A protein surface that mixes greasy side chains with charged and polar ones poses a double problem: a partner must cover the hydrocarbon closely without stranding polar groups away from water. Such a surface, formed from helices, strands and loops, was the site here, on an HTH LytTR-type domain-containing protein from Dialister. The binder was a nanobody.

The target sequence, possibly one domain of the full protein, was: MPLSGIAPYIRGEAATFIPNSSFAQEIVLISTEKSDRSLFYTTSGIIESKMTLRDIESLLFPLGFFRTHKGYIVNLSMIQEIQNQDNGTLLLTLAHYPREKVPVSRHYIKDFKNTLHLV

The starting nanobody was: QVQLVESGGGLVQAGGSLRLSCTASGYIIDDAILAWYRQAPGKERELVAAISSDGRTKYADSVKGRFTISRDNTKNTVSLQMDSLKPEDTAVYYCNAFSLDLPRRRVLNFWGQGTQVTVSS

Structure prediction before any mutation:
């Protein structure tokens, strides 16, 4: 039996989450989980950077990006599905990279849920 | 060659004001996220303020209500108005421009040389 706690996902209604900088609209997620460097997963391909996730988070947060895990930042406008996990964490499915499952760790869950509260 | 050049630093008494300016050459800032960072001796560099291409801003808690970041794309500049200055604002202030060059798949992350701000009591 699959997980019965599949969380609702956000569809197309997040105008406040859509980045307004032209390059930021193309960023899906940023991760350090597959490299010693930060990888920008974009609609046009993956771009390496020496910037830390801390610095990237600070610059992109006003543009609808959210740090969900020590190794991940996501573009909230790109979330297609949110799944509850048995250990109390969440797993995100993103547009353009459906095989890159992104965790929301316990440290970030409260703020993540608060940010995504729909009316 | 890309250059970011800061100006407007100096010595000021507590309670005073300064306006920092940063002009880019060799790089059009229109799509960039622009920022001011600062670093005091013996401390880590910290973000002071950032402004997106459409004018959304972020400020460090320690400067909210006192500092205002702005951009003027026609002059290729970013500015930081610093009011009600305190001795703890003493630092070297750096201008930063961040964007992605998507066709060439590279990060564009340019830094100025820094300008000293000293606030005396």
């Amino acid at each position: 039996m699959p997980l019965s706690g599949i969380a609702p996902y956000i569809r197309g209604e997040a105008a406040t989450f859509i980045p307004n900088s032209s390059f930021a609209q193309e960023i899906v997620l940023i991760s350090t989980e597959k490299s010693d460097r930060s990888l920008f997963y974009t609609t046009s391909g993956i771009i390496e950077s020496k910037m830390t996730l801390r610095d990237i988070e600070s610059l992109l947060f006003p543009l609808g990006f959210f740090r969900t895990h020590k190794g991940y930042i996501v573009n909230l406008s790109m979330i297609q599905e949110i799944q509850n996990q048995d250990n109390g964490t969440l797993l995100l499915t993103l547009a353009h990279y459906p095989r890159e499952k992104v965790p929301v760790s316990r440290h970030y869950i409260k703020d993540f849920k608060n940010t995504l509260h729909l009316v | 060659q890309v250059q970011l050049v800061e100006s407007g630093g100096g010595l000021v008494q507590a309670g005073g004001s300064l306006r920092l300016s940063c002009t880019a050459s060799g790089y059009i800032i229109d799509d960039a996220i622009l920022a001011w960072y600062r670093q005091a001796p013996g401390k880590e560099r910290e973000l002071v303020a950032a402004i997106s291409s459409d004018g959304r801003t972020k400020y460090a808690d320690s400067v909210k209500g006192r500092f205002t970041i702005s951009r003027d794309n026609t002059k290729n500049t970013v500015s930081l108005q610093m009011d009600s200055l305190k001795p703890e604002d003493t630092a070297v202030y750096y201008c930063n421009a961040f964007s992605l060059d998507l066709p060439r798949r590279r990060v564009l992350n340019f830094w100025g040389q820094g300008t000293q701000v000293t606030v005396s009591s």

Residues are numbered sequentially along each chain, without an antibody numbering scheme. All structures and effects came from a predictive model and may not reflect real binding.

At the start, the binder's Ile33 in CDR1 and Phe98 and Leu100 in CDR3 gathered around the target's Phe23. CDR2 lay against the target's Asn20, Pro62 and Leu63, while framework Glu44 and Arg45 formed salt bridges with the target's Arg54 and Asp55. Each candidate carried swaps in the binder and was compared with the reference, the best design up to that point.

Introducing I33T and F98W was predicted to lower binding sharply, and no reliable pose emerged. In the reference, Ile33 had touched the target's Phe23, Leu59 and Leu63, and Phe98 its Phe23, Phe40, Met51 and Leu59. Threonine brought a hydroxyl to this oily patch and tryptophan a larger ring, either of which could have spoiled the fit.

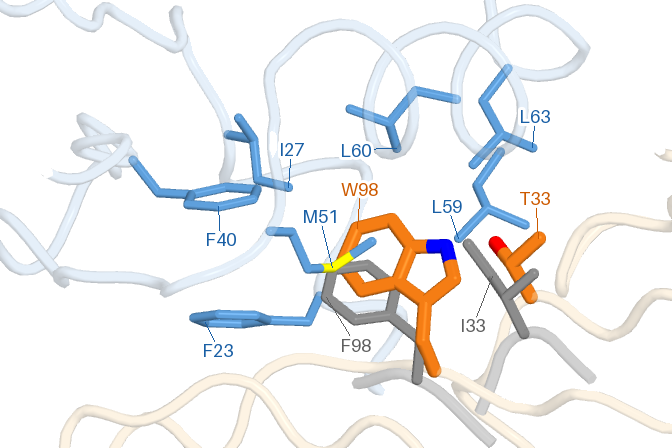
F98W and I33T near target Phe23, Phe40, Leu59 and Leu63, with old side chains in gray, new ones in orange and target residues in blue. In every panel, a dashed line is a polar contact in that particular model; the text goes by what most predictions agree on, which may be fewer bonds.

In the F98Y and L102F mutant, predicted binding was greatly diminished, again without a dependable pose. Tyrosine added a hydroxyl to a ring surrounded by nonpolar groups, where it may have lacked a partner. Further along CDR3, phenylalanine enlarged a leucine that had rested on the target's Phe23, Glu26 and Thr42.

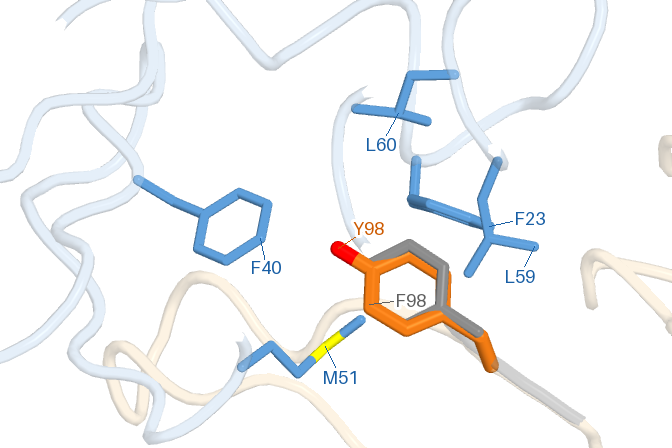
F98Y overlaid on the reference pose, among target Phe23, Phe40, Met51 and Leu59.

For K58N with R106Q, the computed verdict was stabilizing. In CDR2, Lys58 had lain against the target's Ser58 and Pro62; the shorter asparagine kept the proline contact and hydrogen-bonded to the backbone of Ser58. CDR3 position 106 only grazed the target's Ile47 before and after, while framework Tyr37 gained contact with the target's Asp55. The new hydrogen bond was a plausible cause, though the swaps were not separated. This candidate became the reference.

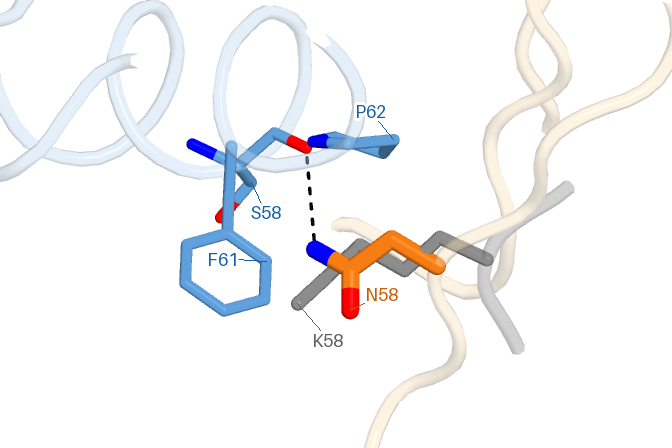
K58N beside target Ser58, Phe61 and Pro62.

N109F made the nanobody bind far worse in the model. Asn109 in CDR3 had touched the target's Met51, but the phenylalanine met the target's Phe23 in a shifted pose. The binder's Leu100 lost the target's Phe40, and its Leu102 lost Phe23. In this setting, the new aromatic contact apparently came at the expense of existing packing.

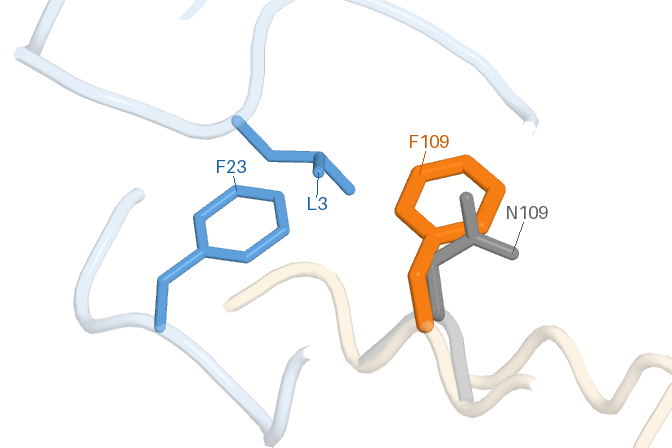
N109F near target Leu3 and Phe23, with the earlier binder overlaid on the candidate's pose.

S52A with F98K appeared to compromise predicted binding severely, leaving the pose uncertain. Alanine removed the hydroxyl from a CDR2 serine that had touched the target's Leu63. Lysine put a charge in place of the ring amid the target's hydrophobic cluster, probably the costlier change, since burying a charge means stripping away its water.

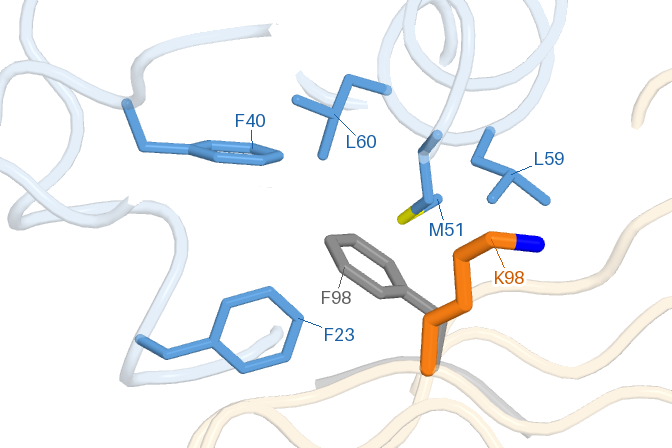
F98K overlaid on the reference pose, among target Phe23, Phe40, Met51 and Leu59.

Introducing D31P and L102Y was expected to weaken binding greatly, and the model could not place the binder with confidence. Asp31 in CDR1 had only skirted the target's Ser21, Ser22 and Phe23, but proline could have constrained the loop carrying Ile33. Tyrosine may also have been too bulky for the leucine's place by the target's Glu26 and Thr42.

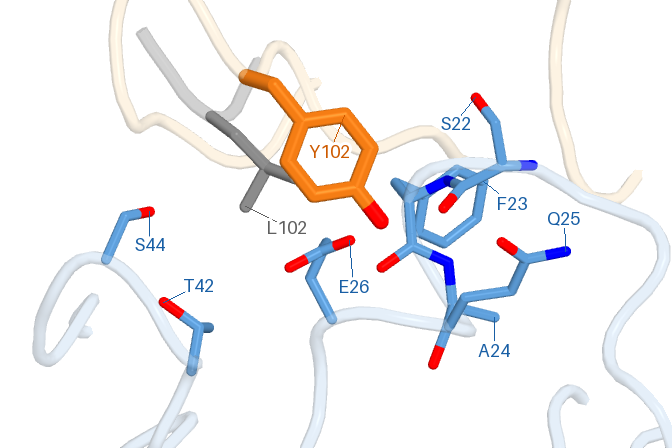
L102Y overlaid on the reference pose, near target Phe23, Glu26 and Thr42.

The R56I and N109F mutant showed enhanced predicted binding. In CDR2, Arg56 had touched the target's Pro62 and hydrogen-bonded to its backbone; isoleucine instead lay against the target's Leu63, hydrocarbon on hydrocarbon. Phe109 this time stayed on the target's Met51, and the binder's Phe98 reached the target's Leu60, although Tyr37 lost its contact with Asp55. Since N109F alone had fared badly, Ile56 evidently made the difference when Phe109 was present, perhaps by steadying the pose. Both swaps passed into the new reference.

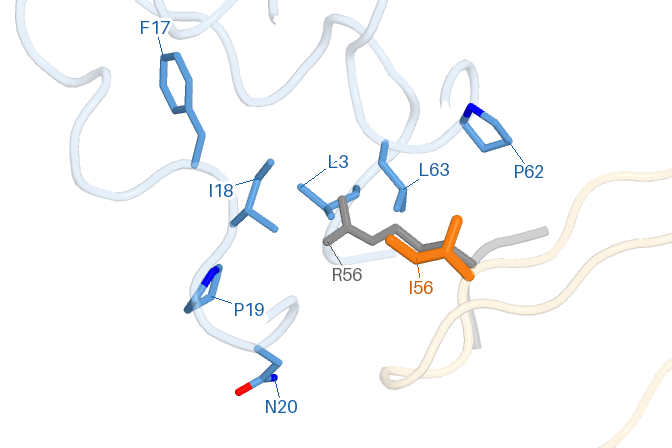
R56I near target Asn20, Pro62 and Leu63.

The pair L102E and R105Q was judged strongly destabilizing for the modelled complex. Glu102 placed a negative charge close to the target's Glu26, where leucine had packed, and probably repelled it. Gln105 in CDR3 still touched the target's Ile47 but lacked the arginine's hydrogen bond to the backbone of target Ser44. The binder's Ile33 also lost the target's Leu59.

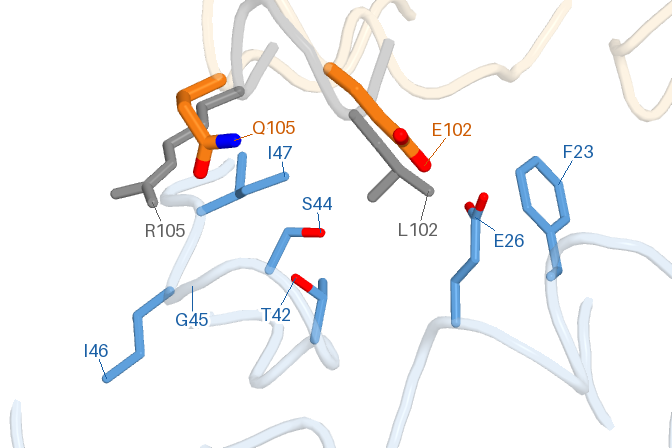
L102E and R105Q near target Glu26, Thr42, Ser44 and Ile47.

R105T with F109T left the binder much worse in predicted binding. Thr105 lost the hydrogen bond to the target's Ser44 and scarcely reached its Ile47. Thr109 gave up the target's Met51 without finding a steady replacement, and the binder's Phe98 lost the target's Leu60. Both threonines seemed too short to span the gaps their predecessors had filled.

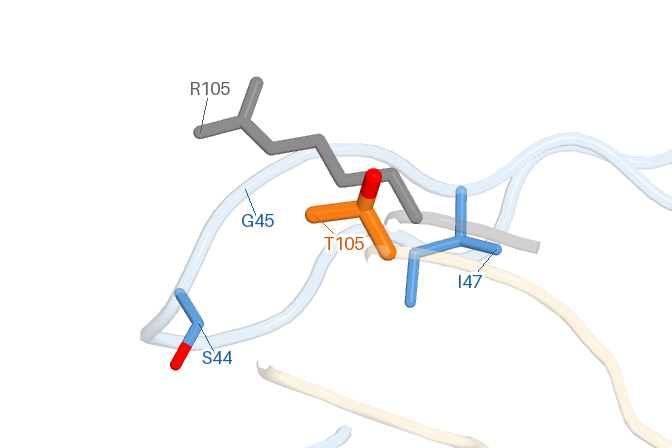
R105T near target Ser44, Gly45 and Ile47.

S53W with N58L, both in CDR2, appeared to reduce binding in the prediction. Ser53 had only brushed the target's Asn20 and Ser21, whereas tryptophan lay against its Ser22, Ala24 and Leu63. Leu58 kept the contact with the target's Pro62 but had no side-chain group able to form a hydrogen bond. The added surface did not yield a better design, and the contacts left the cause unclear. The reference stayed unchanged.

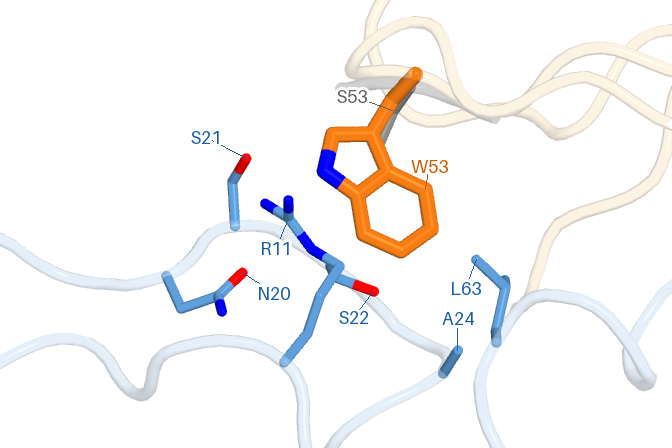
S53W near target Asn20, Ser21, Ser22, Ala24 and Leu63.

Introducing I33R alone was predicted to lower binding drastically, with no trustworthy pose. Isoleucine had fitted against the target's Phe23, Leu59 and Leu63, none of whose side chains could offset a long, charged arginine. This single swap supported the inference that position 33 needed a compact nonpolar group.

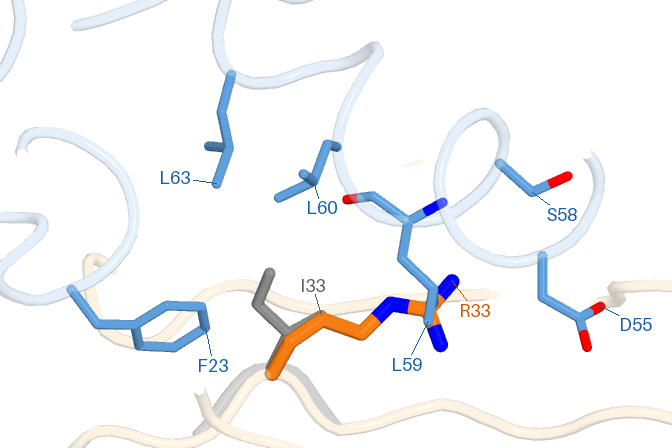
I33R overlaid on the reference pose, near target Phe23, Leu59 and Leu63.

For the D31S and F109I mutant, computed binding was much diminished and the pose was unresolved. Asp31 had made only glancing contact with the target's Ser22 and Phe23. Isoleucine kept position 109 hydrophobic but replaced the flat ring on the target's Met51 with a branched chain. Shape may have mattered, though an effect on CDR1 could not be excluded.

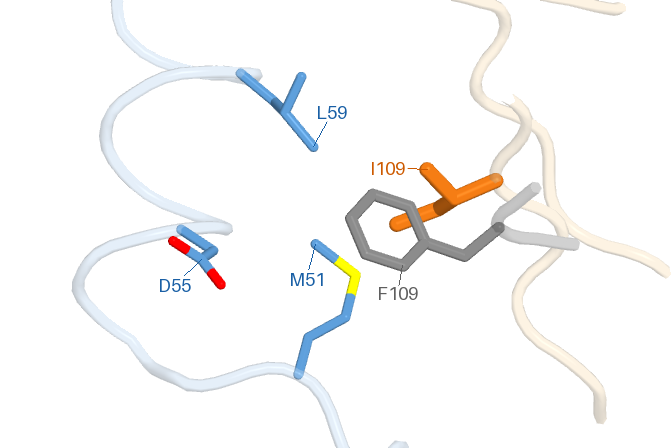
F109I near target Met51, Asp55 and Leu59.

The computed verdict on L102S with V107T was heavily destabilizing. Ser102 traded packing on the target's Glu26 and Thr42 for a hydrogen bond to Glu26. Thr107 in CDR3 kept the valine's contacts with the target's Phe40 and Ser49 and hydrogen-bonded to the latter, but lost its Met51. The binder's Asp54 gained a backbone bond to the target's Ser21, while its Phe98, Ser99 and Arg105 lost the target's Leu60, Phe23 and Ile47, respectively. Hydrogen bonds that water could equally supply seemed poor payment for lost packing.

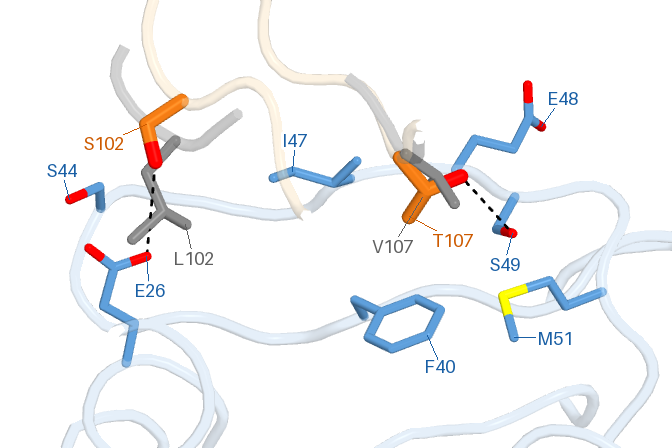
V107T and L102S near target Glu26, Phe40, Ser49 and Met51.

L100I with L102A made the nanobody a far poorer binder in the model. Ile100 preserved the leucine's contacts with the target's Phe23 and Ile27 and added its Phe40. Ala102, however, lost the target's Thr42 and only grazed its Glu26 and Ser44. The truncation was the likelier cause, although isoleucine's branching could also have strained the loop.

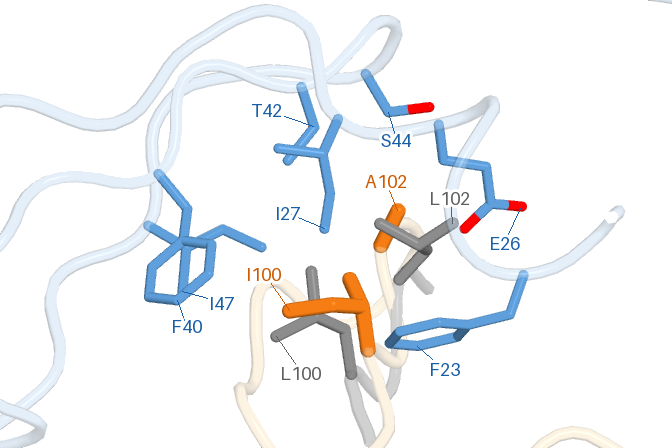
L100I and L102A near target Phe23, Glu26, Ile27, Phe40 and Thr42.

D31I with L102F appeared to impair predicted binding. Ile31 made no lasting target contact, while Phe102 retained the target's Glu26 and Thr42 and reached its Ile47. The binder's Ala32 gained the target's Phe23, and its Asp54 bonded to the backbone of target Ser22. Yet Phe98, Ser99 and Arg105 again lost the target's Leu60, Phe23 and Ile47, suggesting that the ring fitted only with some rearrangement of CDR3. Neither swap was kept.

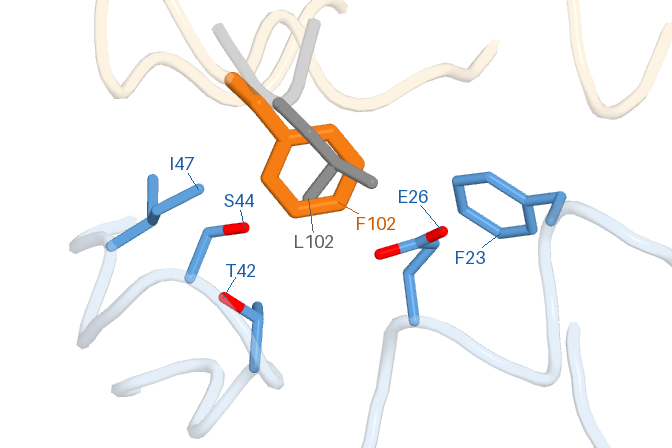
L102F near target Glu26, Thr42 and Ile47.

Introducing N96T was predicted to raise binding. Asn96, at the base of CDR3, had only brushed the target's Leu59, and threonine made no steady contact at all. Elsewhere, the binder's Tyr37 packed against and hydrogen-bonded to the target's Asp55, and its Val107 reached the target's Ile47. The benefit was presumably indirect, perhaps because a β-branched residue supported the strand leading into the loop. This candidate became the reference.

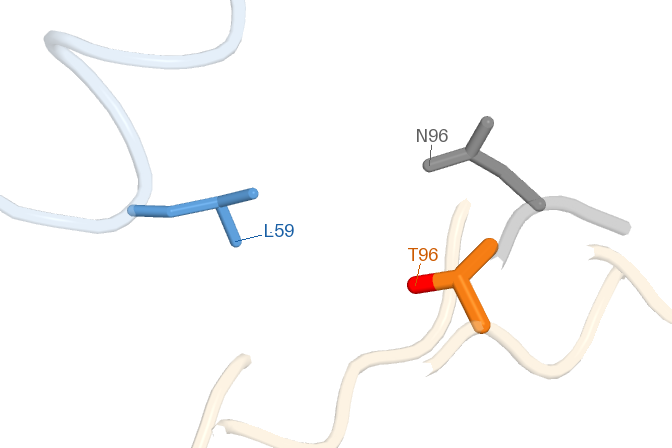
N96T near target Leu59.

In the N58K and S99Y mutant, predicted binding fell steeply. The restored lysine lay against the target's Ser58 and Pro62 but lacked the asparagine's backbone hydrogen bond. In CDR3, Ser99 had rested on the target's Phe23, which the much larger tyrosine hardly touched. The lost bond, a poor fit for the ring, or both could have been responsible.

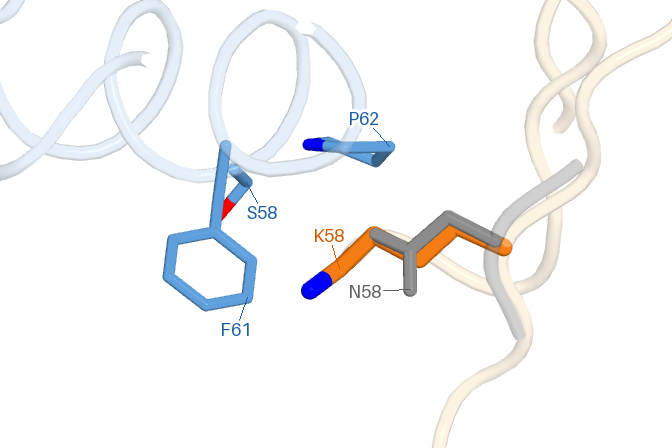
N58K beside target Ser58, Phe61 and Pro62.

The best design overall carried R56I, K58N, N96T, R106Q and N109F. Its predicted binding was far better than that of the starting nanobody, and its interface was modelled with confidence.

Its sequence was: QVQLVESGGGLVQAGGSLRLSCTASGYIIDDAILAWYRQAPGKERELVAAISSDGITNYADSVKGRFTISRDNTKNTVSLQMDSLKPEDTAVYYCTAFSLDLPRRQVLFFWGQGTQVTVSS

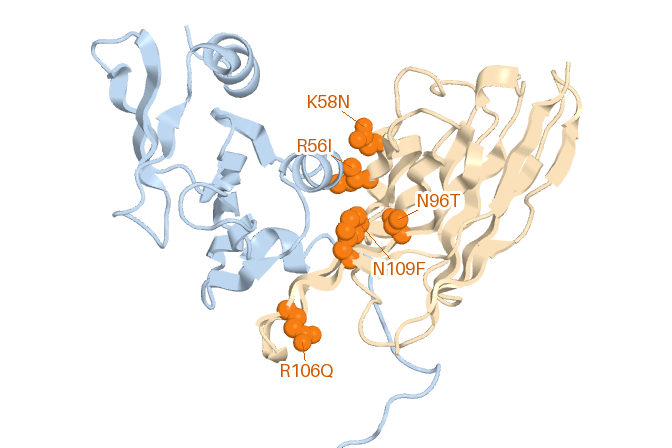
The final complex, with the target in pale blue, the binder in pale orange and side chains that differ from the start as orange spheres.

Above all, the predictions favored close nonpolar cover of the target's Phe23, Phe40, Met51, Leu59 and Leu63. The binder supplied it through aliphatic Ile33, Leu100 and Val107 and the plain aromatic ring of Phe98. Ile56 on the target's Leu63 and Phe109 on its Met51 were favored as a pair. Leucine remained the preferred residue at binder position 102, against the target's Glu26 and Thr42, although every alternative was tried alongside another swap.

Around this core, the favored design placed polar groups where they had definite partners: the binder's Asn58 and Arg105 at the backbone of target Ser58 and Ser44, and its Tyr37 and Arg45 at target Asp55. Ser99 stayed small beside the target's Phe23, and Thr96 seemed to help from behind the interface. The predictions argued against charges or added hydroxyls in the hydrophobic cluster, an acid next to the target's Glu26, shortened side chains at binder positions 102, 105 and 109, and extra contacts gained at the cost of existing CDR3 packing.